Reading a nanobody interface with ketohydroxyglutarate aldolase

The starting design is a 125-residue nanobody that rests mainly on its CDR3 loop, laid against a strand and a helix of its target, ketohydroxyglutarate aldolase from Actinomycetes (possibly one domain of the enzyme). Every structure and every effect on binding here is a computational judgment, not a measurement.

Target sequence: MTSPGERPVGWIVTVDEERTARLDEVVAELQAAGLRVNRVLTSLGMVHGRATEEQLEALRSVDGVVSVDREQEHRISPPDAEVQ

Starting nanobody: DVQLVESGGGSVQAGGSLRLSCAASGKISDSYSVGWFRQAPGKEREGVAAGATKYGITYYADSVKGRFTVSLDNAENTVYLQMNSLKPEDTALYYCAAARYYVDSPDDRSLWDYWGQGTQVTVSS

The predicted pose of the binder on its target:
């Protein structure tokens, strides 16, 4: 059982424009840092994946990473789940 | 691991059609990408089509758009490439490939983990 802080959430990793020709190396380093990769958008230089918030600093430290941003999630139910 | 085996290659006259099949021996997750690549003699391997089951096919090379169609049969664990209006420049060794995550373009071949042995397509004028 994982604590709330260890539960994977979605991240969007933006890779330096000069590193997009070597995305396979950046993806491998992100995986080693704990990112469970689910999408690589080569035209945009972005890697989408899941990791815990505890792994955020490790992801940011990968050579070639410009930013790591929380992915907008639609898993939280809208407030309208109750009929009012 | 996934093993990929292509079939359906052969010789055809220009303007003809062929259908290639790619059978996978292991389960292809709906998050995997599948793609078709080709390599003509003396040229580098190039991507023809790529996509994922979950997201559908998202890439066709400009040279094949409107002529080639990829379809996936998840129940049979098989990917198809329907090639219509074939031209002599489509002559190549065609490969099926898969990646363990969604990849929006085949341009970086090193992101693709599993490869078939290839099937030859020859289009005579």
């Amino acid at each position: 059982m994982t604590s709330p802080g260890e539960r994977p959430v979605g991240w969007i990793v933006t890779v330096d424009e000069e590193r997009t020709a070597r995305l396979d190396e950046v993806v491998a380093e992100l995986q080693a840092a704990g990112l469970r990769v689910n999408r690589v958008l080569t035209s945009l230089g972005m890697v989408h994946g899941r990791a815990t918030e505890e792994q955020l600093e490790a992801l940011r430290s990968v050579d070639g990473v410009v930013s790591v941003d929380r992915e907008q999630e639609h898993r939280i139910s809208p407030p309208d789940a109750e009929v009012q | 691991d996934v093993q990929l085996v292509e079939s359906g290659g052969g010789s055809v006259q220009a303007g003809g059609s062929l259908r290639l099949s790619c059978a996978a021996s292991g389960k292809i997750s709906d998050s995997y990408s599948v793609g078709w690549f080709r390599q003509a003699p003396g040229k580098e391997r190039e991507g023809v089509a790529a996509g994922a089951t979950k997201y559908g096919i998202t890439y066709y090379a400009d040279s094949v758009k409107g002529r080639f169609t990829v379809s996936l049969d998840n129940a049979e664990n098989t990917v198809y490439l329907q090639m219509n209006s074939l031209k002599p420049e489509d002559t190549a060794l065609y490969y099926c490939a898969a990646a363990r995550y969604y990849v929006d373009s085949p341009d970086d071949r090193s992101l693709w983990d599993y490869w078939g042995q290839g099937t030859q397509v020859t289009v005579s004028s």

Numbering runs sequentially along each chain, not by an antibody scheme. The binder's Tyr101, Tyr102 and Asp104 follow the target's strand from Val37 to Leu41, with Asp104 reaching the loop beyond. The binder's Asp108, Ser110 and Leu111 face the target's helix around Asp24 and Val27, while Tyr55 in CDR2 leans on the target's Arg39. Each variant changes the parent sequence, meaning the best design so far, and is compared with it.

1. The binder's Asp104, in CDR3, pairs its backbone with the target's Val40, packs on Leu41 and hydrogen bonds to Thr42 and Ser43. Is Asp104 to His a predicted improvement in binding? Result: No, a regression, and the parent stays. The variant finds no reliable placement on the target. A ring probably cannot reproduce the hydrogen bonds of a compact carboxylate.

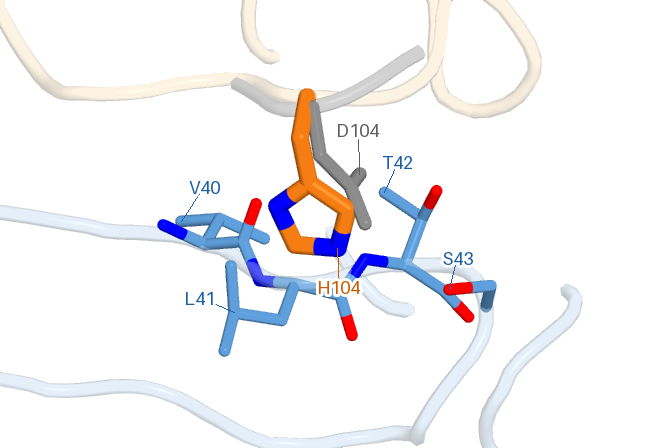
Asp104 to His overlaid on the parent's pose, with the old side chain gray, the new one orange and the target's Val40, Leu41, Thr42 and Ser43 blue. Throughout, dashed lines are the polar contacts of just the one model drawn; a bond that most other predictions lack is treated as absent in the text.

2. Consider the same aspartate, bonded to the target's Thr42 and Ser43. If the binder carried Asp104 to Asn, would its predicted binding get stronger? Result: No, it would weaken, so Asp104 stays. The modelled pose becomes uncertain. Asparagine is nearly the same size but loses the charge and trades an acceptor for a donor, suggesting that size alone is not enough here.

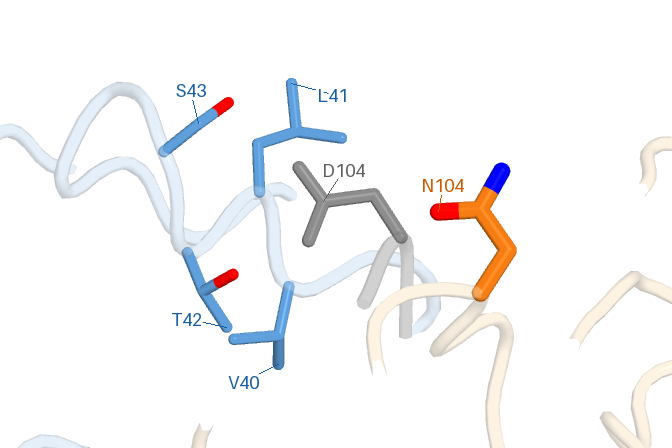
Asp104 to Asn overlaid on the parent's pose, beside the target's Val40 through Ser43.

3. The binder's Leu111, in CDR3, packs against Asp24 and Val27 on the target's helix. What is the computed effect of Leu111 to Asn? Result: Negative, and the change is dropped. No dependable complex emerges. A shorter, polar side chain is presumably a poor partner for the hydrophobic valine.

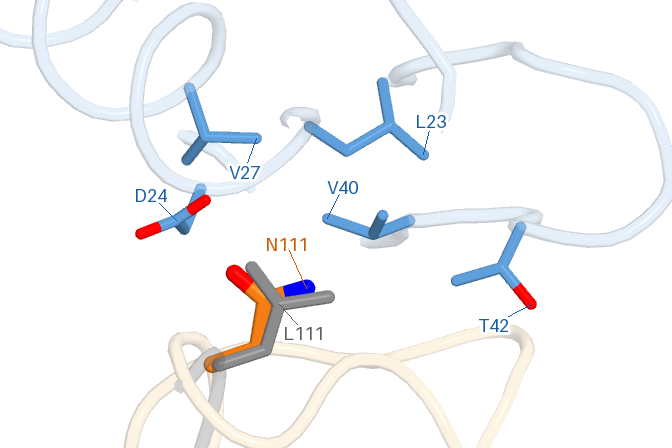
Leu111 to Asn overlaid on the parent's pose, near the target's Leu23, Asp24, Val27, Val40 and Thr42.

4. The binder's Asp113, late in CDR3, has no lasting contact with the target. Should Asp113 to Gln go into the next round? Result: Yes; it is predicted to boost binding and joins the parent sequence. Gln113 also stays off the target, but the binder's Leu111 now packs on the target's Val40 too. Removing the charge may let the loop settle differently, though that is only an inference.

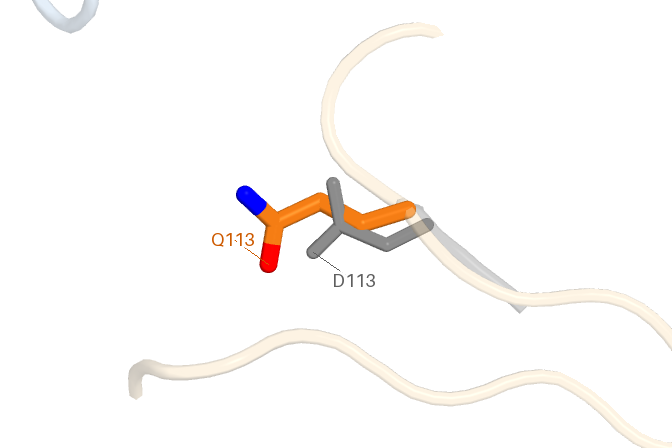
Asp113 to Gln, with no target residue close enough to be drawn.

5. In this parent, the binder's Asp104 packs on the target's Leu41 and Thr42 and keeps its hydrogen bonds. What is Asp104 to Tyr likely to do to modelled binding? Result: Likely diminish it greatly, so the parent stands. The binder cannot be placed with confidence. Tyrosine offers a hydroxyl, but probably too far out on a bulky ring to serve the target's Thr42 and Ser43.

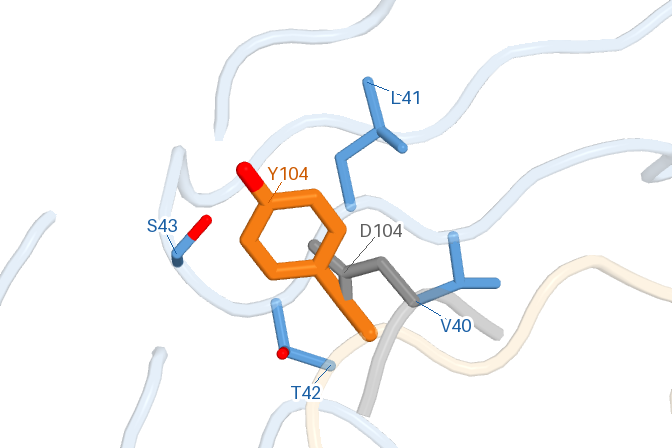
Asp104 to Tyr overlaid on the parent's pose, beside the target's Val40 through Ser43.

6. The binder's Leu111 now bridges the target's helix and strand, touching Asp24, Val27 and Val40. What does Leu111 to Ile do to predicted affinity? Result: Lowers it, and leucine stays. The pose is no longer trustworthy. Isoleucine is similarly hydrophobic but branches nearer the backbone, so shape seems to matter as well as greasiness.

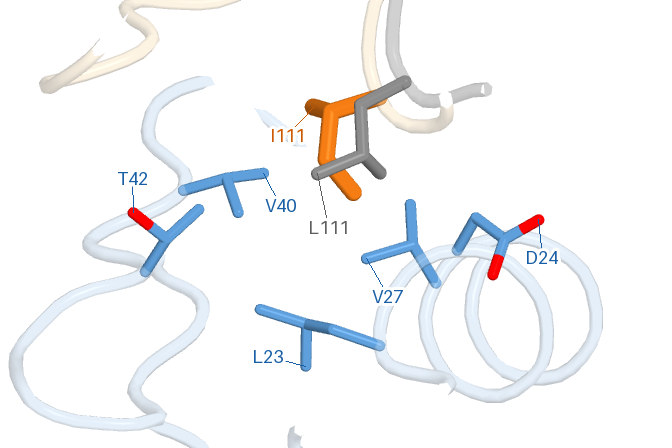
Leu111 to Ile, near the target's Leu23, Asp24, Val27, Val40 and Thr42.

7. The binder's Ser110, in CDR3, rests against the target's Asp24. Does Ser110 to Arg represent an improvement in computed binding? Result: Yes, a large one, and this variant becomes the parent. Arg110 packs on the target's Asp24 and Arg22, despite sharing the latter's charge. Its length probably covers more surface, and its positive charge may suit the nearby aspartate, although no salt bridge is seen.

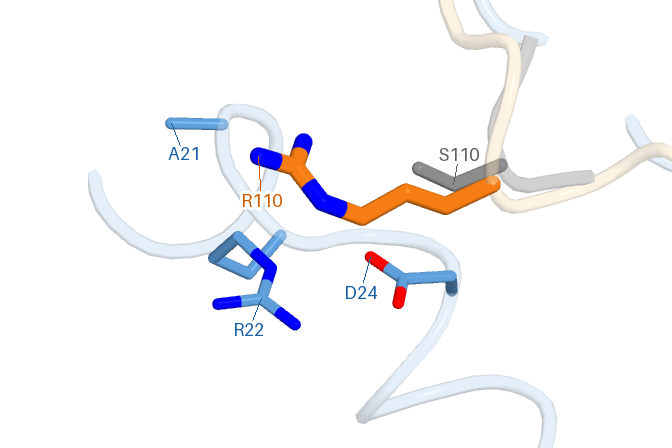
Ser110 to Arg, near the target's Ala21, Arg22 and Asp24.

8. The binder's Asp104 now hydrogen bonds to the target's Thr42 and Ser43, including the backbone of both. With Asp104 to Phe, would predicted binding get stronger? Result: No, it would weaken sharply, and the change is discarded. No convincing pose is found. Phenylalanine brings bulk and no side-chain hydrogen bonding, a likely mismatch for this polar loop.

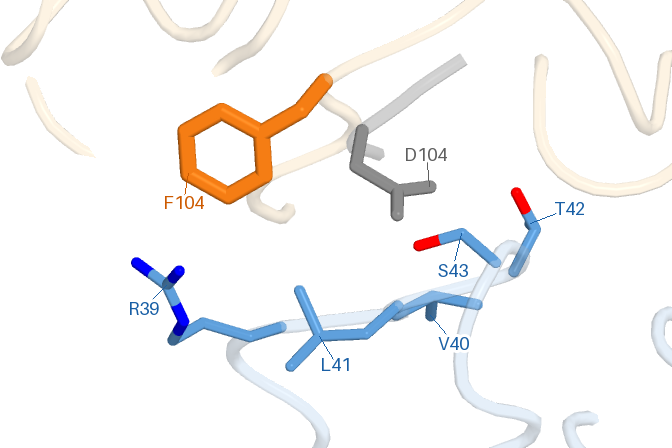
Asp104 to Phe overlaid on the parent's pose, beside the target's Arg39 through Ser43.

9. The binder's Asp108, in CDR3, sits near the target's Asp24, negative beside negative. What is the predicted effect of Asp108 to Tyr? Result: Neutral, so the parent is kept. Tyr108 hydrogen bonds to the backbone of the target's Thr20 and packs on Thr20, Ala21, Leu23, Asp24 and Thr42. The binder's Ser105 gains a hydrogen bond to the target's Thr42, and Arg110 forms a salt bridge with the target's Glu25. But Arg110 stops packing on the target's Arg22, and the binder's Tyr101 leaves the target's Val27. Gains and losses may cancel.

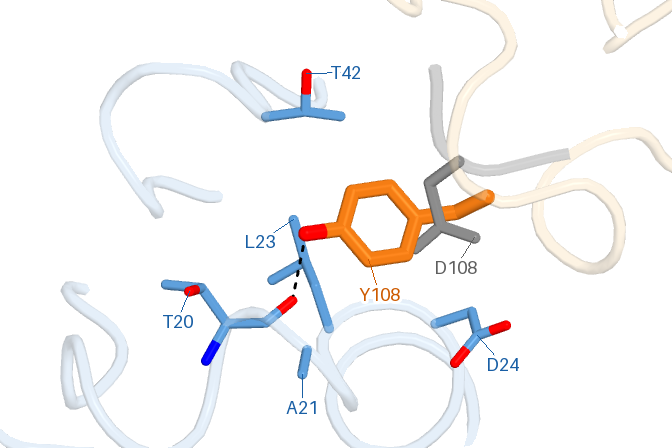
Asp108 to Tyr, near the target's Thr20, Ala21, Leu23, Asp24 and Thr42.

10. The binder's Tyr102, in CDR3, pairs its backbone with the target's Asn38 and Val40 and packs on Arg39 and Leu41. The binder's Leu111 touches the target's Asp24, Val27 and Val40. Should Tyr102 to Phe with Leu111 to Asn go forward? Result: No; the pair is predicted to undermine binding severely. The complex loses its well-defined pose. Asn111 was unfavorable alone in an earlier parent and may be responsible again, but the part played by Phe102 cannot be separated out.

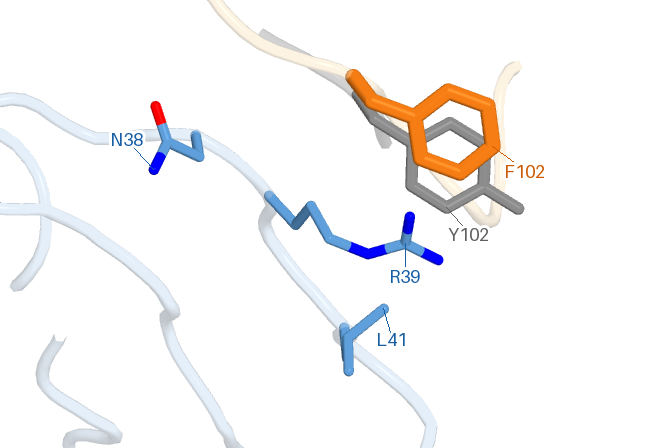
Tyr102 to Phe, one of the paired changes, beside the target's Asn38, Arg39 and Leu41.

11. The binder's Tyr101, in CDR3, packs on Val27 of the target's helix and on Val37, Asn38 and Val40 of its strand. What is Tyr101 to Leu likely to do to computed binding? Result: Likely diminish it a great deal, so tyrosine stays. Leu101 keeps the strand contacts but misses Val27. The binder's Asp104 loses its packing on the target's Thr42 and its bond to the Ser43 backbone. New hydrogen bonds from the binder's Ser105 and Asp108, to the target's Thr42 and Asp24 backbone respectively, apparently do not compensate. The broad ring probably fills this hydrophobic patch better.

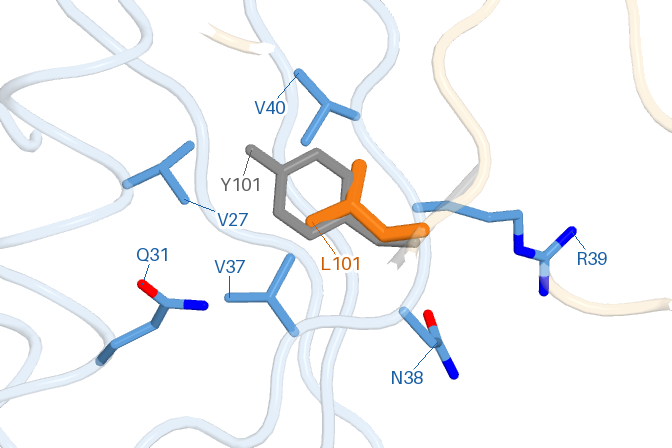
Tyr101 to Leu, near the target's Val27, Gln31 and Val37 through Val40.

12. The binder's Val103, in CDR3, only grazes the target's Val40 and Thr42. What does Val103 to Ile do to predicted affinity? Result: Nothing meaningful, and the parent is unchanged. Ile103 brushes the same residues just as lightly, so the extra carbon seems to find nothing to fill.

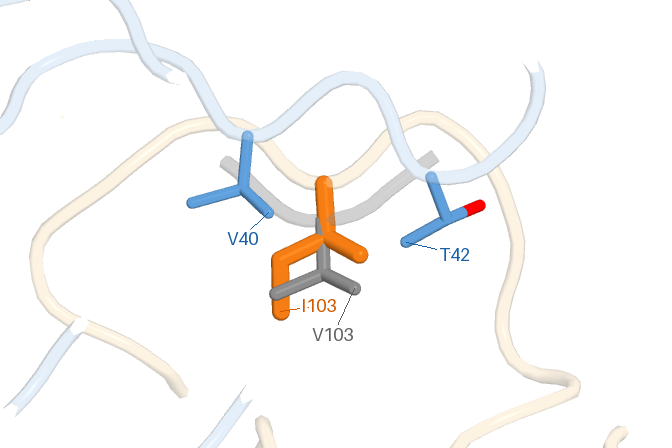
Val103 to Ile, near the target's Val40 and Thr42.

13. Return to the binder's Leu111, against the target's Asp24, Val27 and Val40. Is Leu111 to Phe an improvement in modelled binding? Result: No, a large regression, and leucine remains. Phe111 keeps the target's Asp24 and Val40 and reaches Leu23 and Thr42, but gives up Val27. The binder's Tyr102 comes off the target's Leu41, while Arg110 shifts to a salt bridge with the target's Asp24 and a hydrogen bond to its Ala21 backbone. The ring may be too large to sit as leucine does, and the new polar contacts do not rescue it.

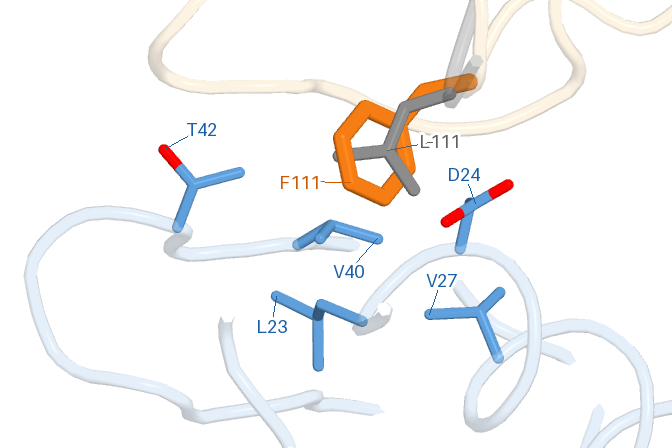
Leu111 to Phe, near the target's Leu23, Asp24, Val27, Val40 and Thr42.

14. Neither the binder's Tyr32, in CDR1, nor its Thr53, in CDR2, touches the target consistently. If the binder carried Tyr32 to Asp and Thr53 to Arg, would predicted binding get stronger? Result: Yes, it would, and both enter the parent sequence. Neither new residue makes a stable target contact, and the binder's Tyr102 stops packing on the target's Leu41. The contacts do not explain the gain, and neither change can be credited alone.

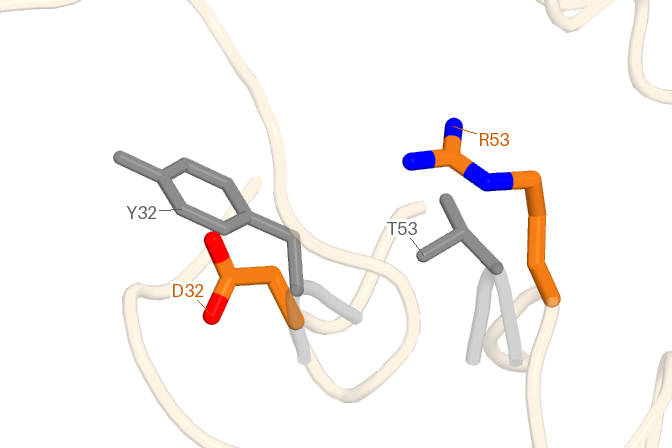
Tyr32 to Asp and Thr53 to Arg, with no target residue close enough to be drawn.

15. The binder's Asp108 still lies near the like-charged Asp24 of the target. What is the computed effect of Asp108 to Tyr in this parent? Result: Neutral, and aspartate is retained. Tyr108 bonds to the backbone of the target's Thr20 and packs on Ala21, Leu23 and Thr42. The binder's Tyr102 regains the target's Leu41, but Tyr101 again loses the target's Val27, suggesting a similar trade.

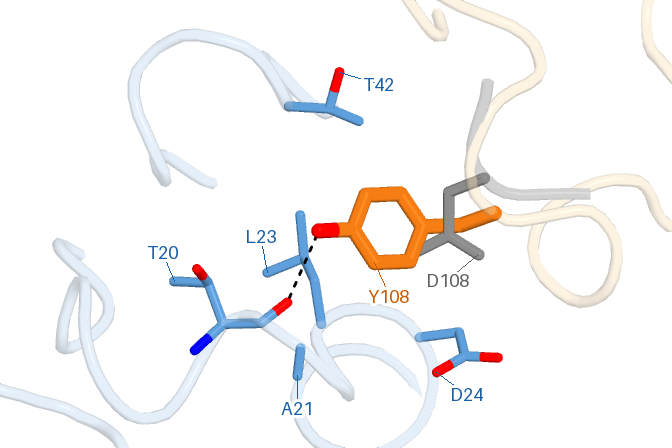
Asp108 to Tyr, near the target's Thr20, Ala21, Leu23, Asp24 and Thr42.

16. In the binder's CDR3, Val103 skims the target's Val40 and Thr42, and Trp112 has no persistent target contact. Should Val103 to Ile with Trp112 to Tyr go into the next round? Result: Optional; predicted binding seems unaffected, and the parent is kept. Ile103 skims only Val40, and Tyr112 stays off the target. The binder's Ser105 gains a hydrogen bond to the target's Thr42, Asp108 moves away from the target's Asp24, and Leu111 loses the target's Val27. These shifts may offset one another.

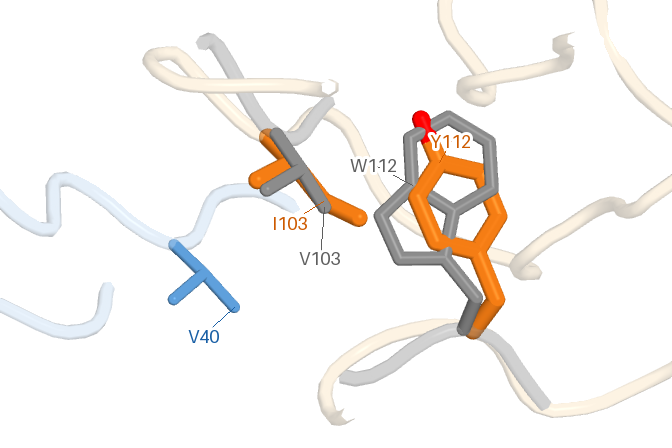
Val103 to Ile and Trp112 to Tyr, with the parent overlaid on the variant's pose, near the target's Val40.

17. The binder's Tyr101 covers the target's Val27, Val37, Asn38 and Val40. What is Tyr101 to Asp likely to do to predicted binding? Result: Likely diminish it drastically, so the parent stands. No credible pose remains. A short, charged side chain probably leaves the valines uncovered and is costly to bury among them.

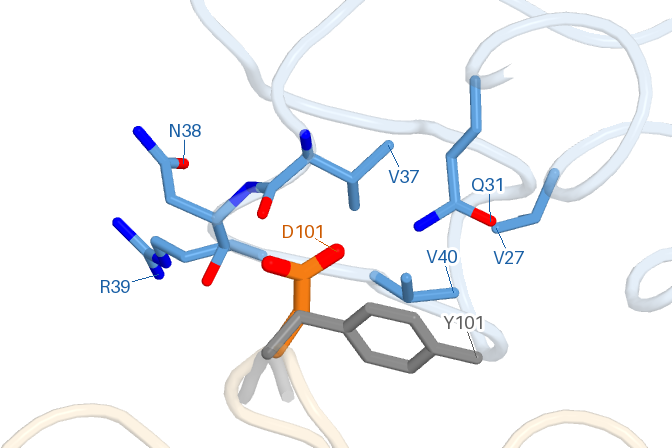
Tyr101 to Asp overlaid on the parent's pose, near the target's Val27, Gln31 and Val37 through Val40.

The best design overall is variant 14, which carries Tyr32 to Asp, Thr53 to Arg, Ser110 to Arg and Asp113 to Gln. It is predicted to bind far better than the start, with a confidently modelled interface.

Final nanobody: DVQLVESGGGSVQAGGSLRLSCAASGKISDSDSVGWFRQAPGKEREGVAAGARKYGITYYADSVKGRFTVSLDNAENTVYLQMNSLKPEDTALYYCAAARYYVDSPDDRRLWQYWGQGTQVTVSS

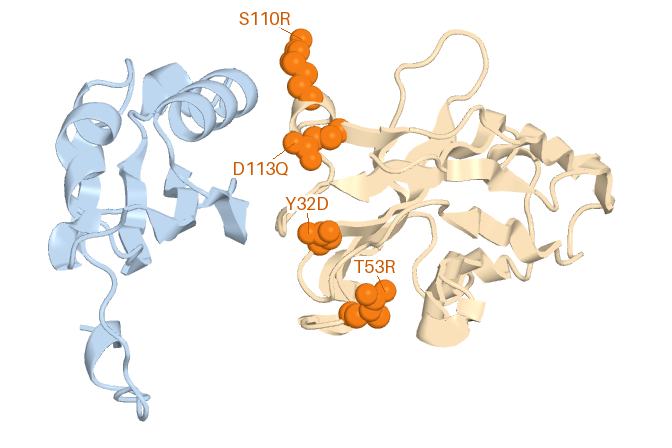
The whole final complex, with the target pale blue, the binder pale orange and the side chains that differ from the start as orange spheres.

What does this target want from a binder? The predictions favor a CDR3 that pairs its backbone with the target's strand through positions 102 and 104 and covers the valines between that strand and the helix. They favor the broad ring of tyrosine at 101 and the particular shape of leucine at 111, both reaching the target's Val27 and Val40. At 104 they favor aspartate, a compact, charged acceptor for the target's Thr42 and Ser43, and at 110 a long arginine lying against the target's Arg22 and Asp24. Away from the interface, they favor Gln113 and the Asp32 and Arg53 pair, for reasons that remain unclear.

The predictions argue against rings or a neutral amide at 104, leucine or aspartate at 101, and polar, beta-branched or aromatic replacements at 111. Positions 103 and 108 tolerate the changes tried without benefiting, and added contacts bring no predicted gain in the variants where Tyr101 or position 111 lets go of the target's Val27.